# Substitutions in a minibinder against Rof

The binder covers a strand surface carrying exposed hydrophobic and basic side chains, an adjoining nonpolar patch, and part of the target's N-terminal loop. That target is the transcriptional antiterminator Rof from Marinobacterium, and the binder is a helical protein of 92 residues. All structures here are models, and the binding effects are computed from them, not measured.

Target sequence: MHSYKPINCEVHDGFELACMRRLRYEVHWRHADGTLMQDRIEFVDLESPRGEEYLIARSSHGEPLRIRLDHIISKLPY

Starting binder: SEIEELIKKLSKEELEKALKIIEEVREKMKEDPDAIYDLVIAAIASGMASSPEGKLVVEILTDAVAGHNHEIARETVEEAIKEIKKRIKELN

Predicted structure:
């Protein structure tokens, strides 16, 4: 689960638009320990340190989230 | 990769169990390309990964959806089927 698989440009652009709009959306992802996570998150920003892309978001409770894009397992609105 | 390691590690019987499940996922994807998303969520939530064959299934489906593109998902599932069948043949 530690291997990163880059997403294509069209999918990346969709994430960028969601962040620009501060979209709130129900997302499922795998935590680094394999646990299934689910929350209605607010999309905030994208980071790409060392070529791995992360979604910066806020949880439904206002807590910061940092989710690697390839760990997101639900269908996205774009 | 972890998928390659699991395929080499599992017994023929475990690989056959995983293959049956993954082939069923492939058939559902033909009817609805987006079916795989609900299936991987359900597999993880149900604890399928507690068995070796279930762990292989979960890892393959997770890899398939990681690209967020239905064509990539289809290709990933097809490639996994090919690799499992190849390994089963080697174990005969």
């Amino acid at each position: 689960m530690h291997s990163y698989k880059p997403i294509n440009c069209e999918v990346h652009d969709g994430f960028e638009l969601a962040c620009m709009r501060r979209l709130r959306y129900e997302v499922h992802w795998r935590h680094a320990d394999g646990t299934l996570m689910q929350d209605r998150i607010e999309f905030v920003d994208l980071e790409s340190p060392r070529g791995e892309e992360y979604l910066i978001a806020r949880s439904s409770h206002g807590e910061p989230l940092r989710i690697r894009l390839d760990h997101i397992i639900s269908k996205l609105p774009y | 990769s972890e998928i390659e390691e699991l395929i080499k590690k599992l017994s023929k019987e475990e690989l056959e169990k995983a293959l049956k499940i993954i082939e069923e996922v492939r058939e559902k994807m033909k009817e609805d390309p987006d079916a795989i998303y609900d299936l991987v969520i359900a597999a993880i939530a149900s604890g399928m990964a507690s068995s070796p064959e279930g762990k292989l299934v979960v890892e393959i489906l997770t890899d398939a959806v990681a690209g967020h593109n239905h064509e990539i998902a289809r290709e990933t599932v097809e490639e996994a089927i090919k690799e499992i069948k190849k390994r089963i043949k080697e174990l005969n």

Each design is built on and compared with the current lead, initially this starting binder. Target residues are marked as Rof's; all others are the binder's.

## Y37→F + H68→Y

This pair is predicted to impair binding and is dropped. Y37, in helix 3, rests against Rof S74 and K75. Loop residue H68 nestles among Rof V11, F15, I72 and L76 and hydrogen-bonds to the backbone of Rof L69. The variant cannot be placed reliably, leaving the roles of the lost hydroxyl and the larger ring unresolved.

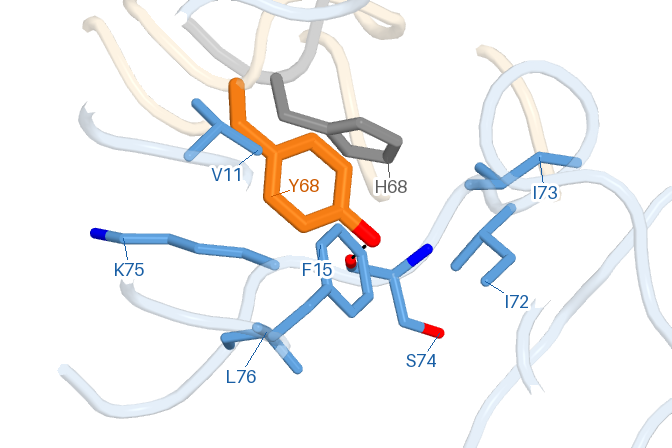
H68→Y near Rof V11, F15, I72 and L76, with the old side chain gray, the new one orange and target residues blue. Dashes in these pictures mark polar contacts in a single prediction; the text follows the consensus of the predictions, so the two can differ.

## I41→L + A45→T + D63→E

Computed binding stays about level, so the current lead stands. In helix 3, L41 keeps isoleucine's contacts with Rof H28 and I73 but trades Rof S74 for Rof L36, which position 45 still only grazes. In helix 4, the longer E63 loses aspartate's salt bridge to Rof K5, suggesting that this pairing is dispensable.

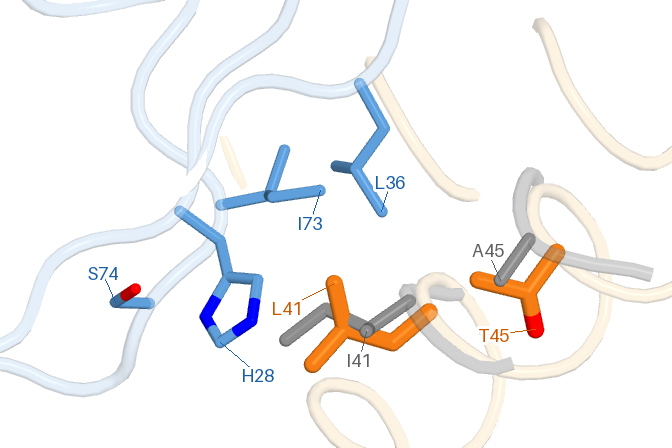
I41→L and A45→T beside Rof H28, L36, I73 and S74.

## Y37→T + G67→M + H68→L

The modelled interaction gets weaker, and the set is discarded. T37 gives up an aromatic ring, M67 adds bulk where glycine skims Rof I7 and V11, and leucine cannot make the side-chain hydrogen bond of H68. Any of these could matter, but there is no dependable bound model to inspect.

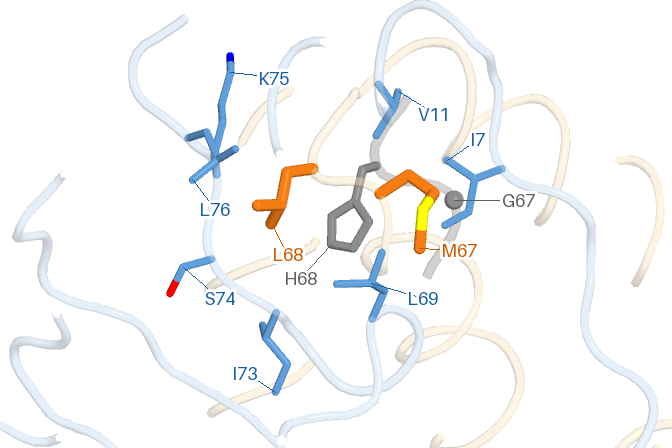
G67→M and H68→L near Rof I7, V11, L69 and L76.

## I41→T + A66→G

Together these are predicted to be helpful, and the design becomes the current lead. Where I41 lay against Rof H28, I73 and S74, T41 hydrogen-bonds to Rof H28 and touches Rof L36. G66, in helix 4, sheds the methyl that met Rof D70, while T62 gains packing against Rof R30. A polar partner for the histidine, extra clearance, or both may be responsible.

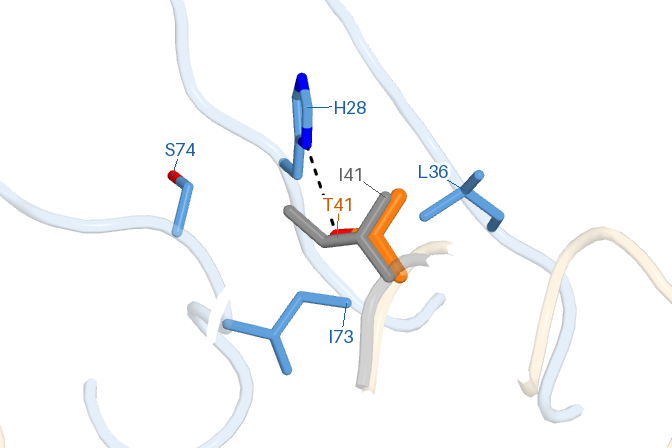
I41→T among Rof H28, L36, I73 and S74.

## E75→K

This charge reversal is predicted to be harmless, but brings no gain and is not kept. Neither side chain at this helix 5 position engages Rof consistently. Elsewhere, T62 loses its hydrogen bond to Rof R30, hinting that the bond contributes little.

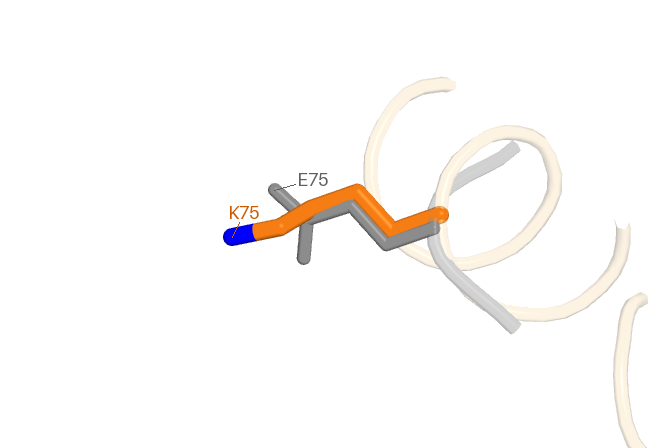
E75→K, with no target residue near enough to draw.

## D63→S + H68→Y

Computed binding drops sharply, and the current lead stays. In that lead, D63 hydrogen-bonds to Rof H2 and forms a salt bridge with Rof K5. Serine removes the charge, while tyrosine may be too large for the niche H68 occupies. The variant's placement is too uncertain to confirm either explanation.

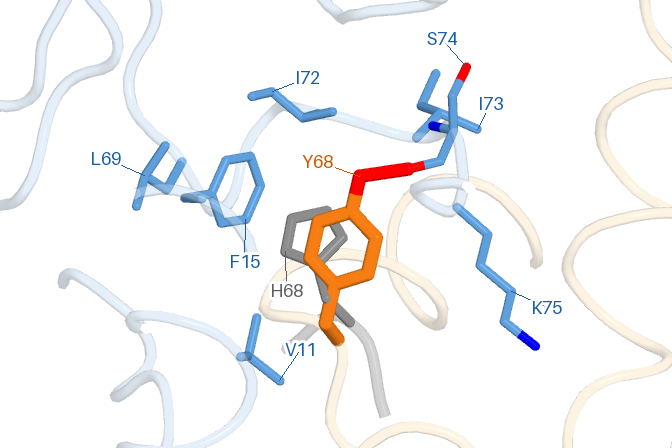
H68→Y with Rof V11, F15, L69 and I72.

## V40→I + A45→K + G67→N

This trio is predicted to improve binding, and all three carry forward. I40, in helix 3, retains valine's contact with Rof I73. K45 lies along Rof L36, which alanine hardly reached, and hydrogen-bonds to Rof Q38, although T41 loses its own contact with that leucine. N67 packs against Rof I7 and hydrogen-bonds to the backbone of Rof K5 and P6, a natural job for an amide. The new bonds plausibly help, but their shares cannot be separated.

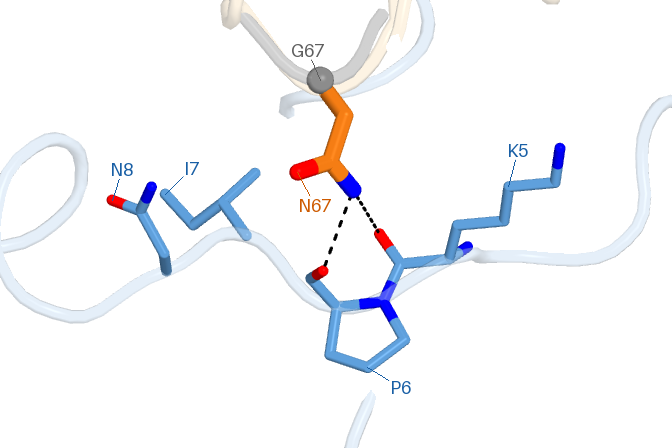
G67→N alongside Rof K5, P6, I7 and N8.

## D34→P + K45→Y + T62→E

The modelled interaction gets much weaker, so none is retained. Proline removes the helix 3 carboxylate that pairs with Rof K75, tyrosine replaces the flexible lysine reaching Rof Q38, and glutamate puts a longer, charged group where T62 meets Rof R30 and I73. No trustworthy complex emerges to show which matters most.

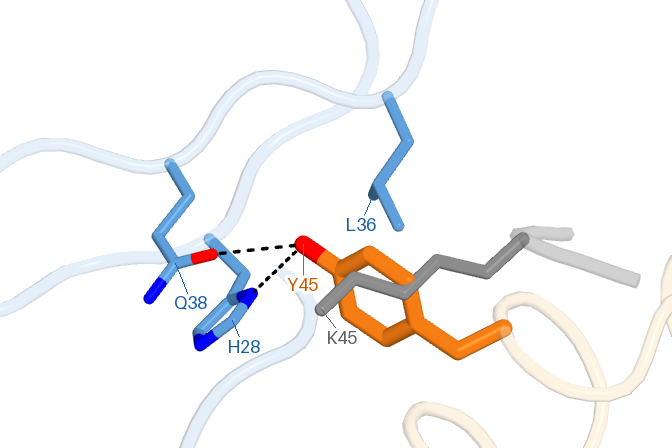
K45→Y near Rof H28, L36 and Q38.

## I40→L + T62→I + G66→T

These substitutions are predicted to be harmful and are left behind. L40 still touches Rof I73. I62 keeps contact with Rof R30 but lacks threonine's hydrogen bond and its packing against Rof I73, while T66 presses on Rof D70. Both I44 and E59 lose their hold on Rof R30, and N67 no longer packs against Rof I7, so the added bulk may shift how the binder sits.

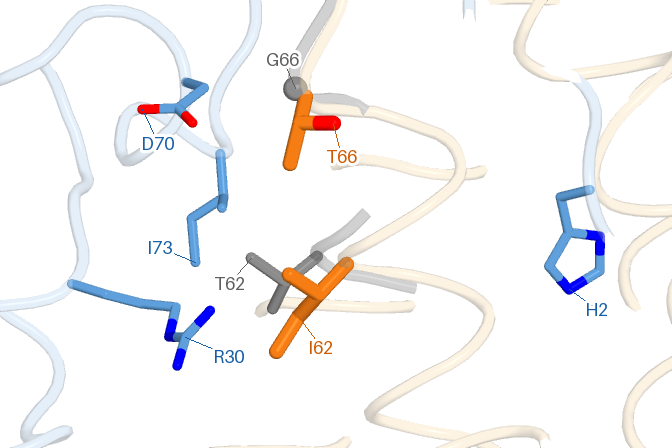
T62→I and G66→T with Rof H2, R30, D70 and I73.

## D63→S + H68→Y on the updated lead

Computed binding again falls steeply, and the pair is rejected, with no credible bound arrangement. This time D63 only brushes Rof H2 and K5 beforehand, whereas H68 has all its usual contacts. That points toward the histidine replacement as the costlier one, without isolating it.

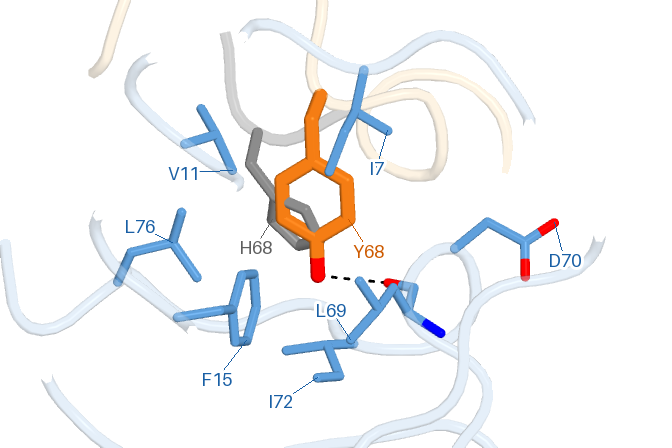
H68→Y amid Rof V11, F15, L69, I72 and L76.

## G66→W + H68→M

This combination is predicted to impair binding severely and is set aside. Tryptophan introduces a large ring where glycine lies close to Rof I7, L69 and D70. Methionine is suitably nonpolar for the patch around H68 but cannot reproduce its bond to the Rof L69 backbone. Crowding and a lost anchor are only inferences, since the binder's position is unresolved.

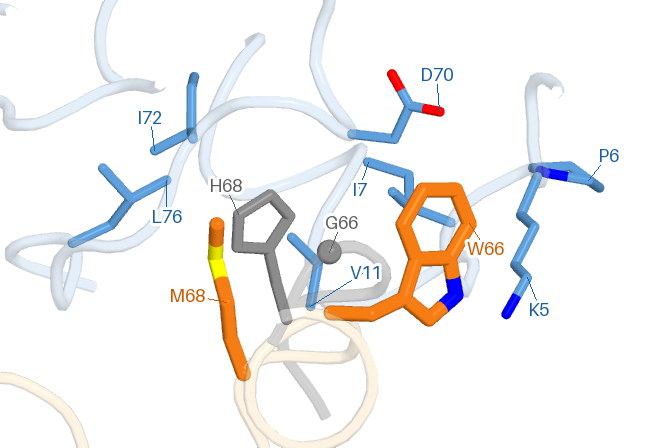
G66→W and H68→M near Rof I7, V11, D70 and I72.

## T62→A

Computed binding goes up with T62→A alone, making this the current lead. Threonine hydrogen-bonds to Rof R30 and packs against it and Rof I73; alanine merely grazes the arginine. E4, in helix 1, gains contact with Rof M1. The local contacts do not explain the gain, though a smaller side chain may let the surfaces settle together more easily.

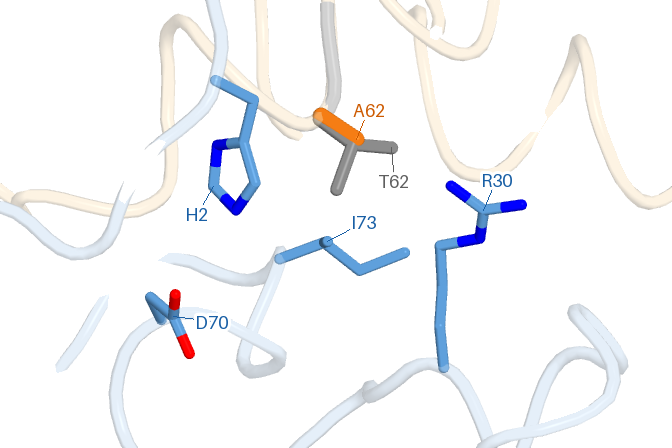
T62→A beside Rof H2, R30, D70 and I73.

## T41→D + E59→S

The pair weakens the modelled interaction and is not adopted. D41 preserves the hydrogen bond to Rof H28, but S59, in helix 4, is short and neutral and loses the salt bridge to Rof R30. I44 also leaves that arginine, and E4 leaves Rof M1. The missing charge pair is a likely cause, although placing aspartate in the interface could also cost something.

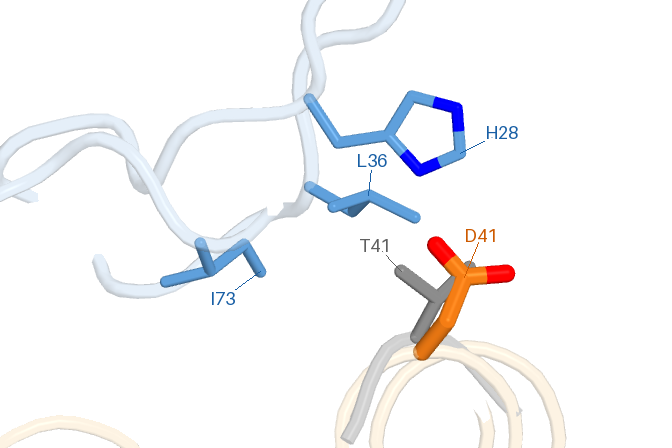
T41→D with Rof H28, L36 and I73.

## I44→L + E59→Q + T76→E

This set is predicted to be very harmful, and the current lead holds. In helix 3, I44 spans Rof R30 and L36, whereas L44 reaches only the leucine. Neutral Q59 forfeits the salt bridge to Rof R30. New salt bridges join the previously uninvolved position 76 in helix 5 to Rof K5, and D63 to Rof R30. However, N67 loses its backbone bond to Rof K5 and its packing against Rof I7. The new charge pairs apparently cannot replace the original network.

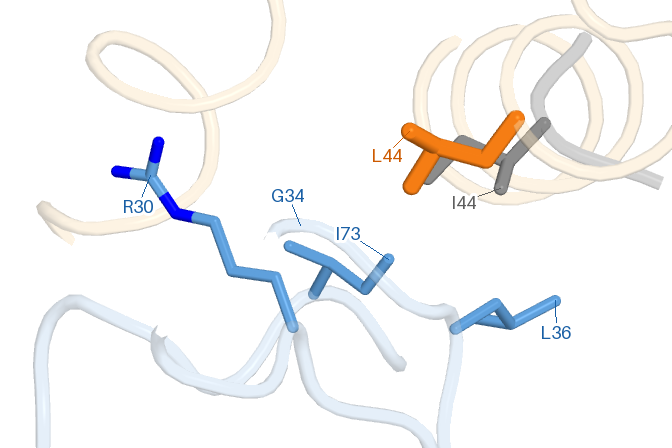
I44→L near Rof R30, G34, L36 and I73.

## I44→Q + K45→D

Computed binding goes down, and neither substitution is kept. Q44 retains contact with Rof L36 and hydrogen-bonds to the backbone of Rof G34, but gives up packing against Rof R30. The short D45 scarcely reaches Rof L36 and loses the bond to Rof Q38. Packing by E4 and N67 also disappears, so reduced nonpolar contact may outweigh the new bond.

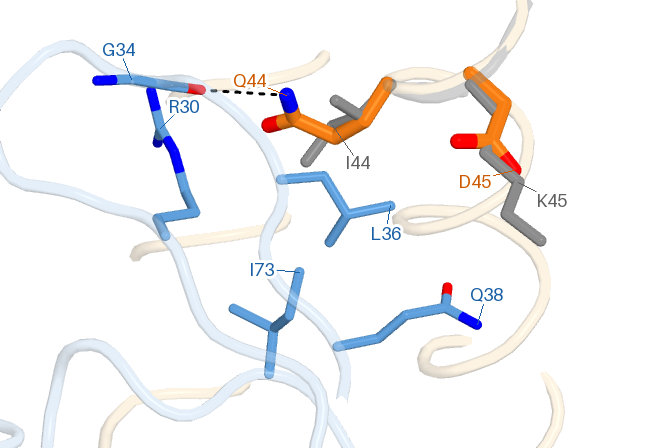
I44→Q and K45→D facing Rof R30, G34, L36 and Q38.

## G66→Q

On its own, G66→Q is predicted to impair binding, so glycine stays. Glycine lightly touches Rof L69, D70 and I72; glutamine leans on Rof D70, and neighbouring N67 loses its packing against Rof I7. As with the threonine and tryptophan variants, the result suggests little room for a side chain here.

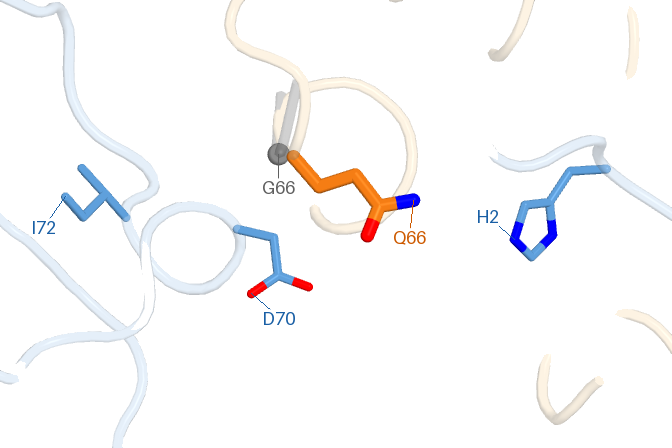
G66→Q next to Rof H2, D70 and I72.

## V40→I + T41 + A45→K + T62→A + A66→G + G67→N together

The best design overall carries V40→I + I41→T + A45→K + T62→A + A66→G + G67→N. Its predicted binding is far better than the starting binder's, with moderate confidence in the modelled interface.

Final binder: SEIEELIKKLSKEELEKALKIIEEVREKMKEDPDAIYDLITAAIKSGMASSPEGKLVVEILADAVGNHNHEIARETVEEAIKEIKKRIKELN

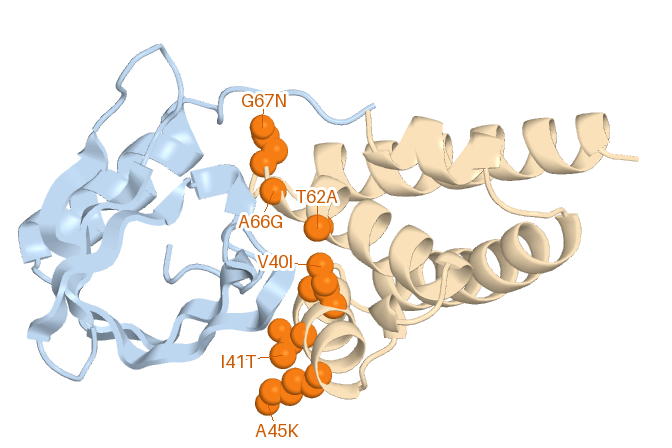
The whole final complex, with Rof pale blue, the binder pale orange and side chains that differ from the start shown as orange spheres.

## What Rof wants from a binder

The predictions favor histidine at 68, combining nonpolar packing with a hydrogen bond to the Rof L69 backbone. Every design replacing it fares worse, although each also carries other substitutions. Next to it, asparagine at 67 engages Rof's N-terminal loop.

Across the strands, the favored arrangement has I40 and V65 on Rof I73, a small polar T41 at Rof H28, branched I44 over Rof R30 and L36, and a long K45 reaching Rof Q38. Acidic E59 and D34 pair with Rof R30 and K75 respectively, while Y37 covers Rof S74 and K75. Support for these comes from contacts and combined substitutions.

The isolated substitutions favor small residues on helix 4: alanine at 62 and glycine at 66. The models argue against adding bulk there, neutralizing E59, or giving up the packing of I44 for an extra polar contact.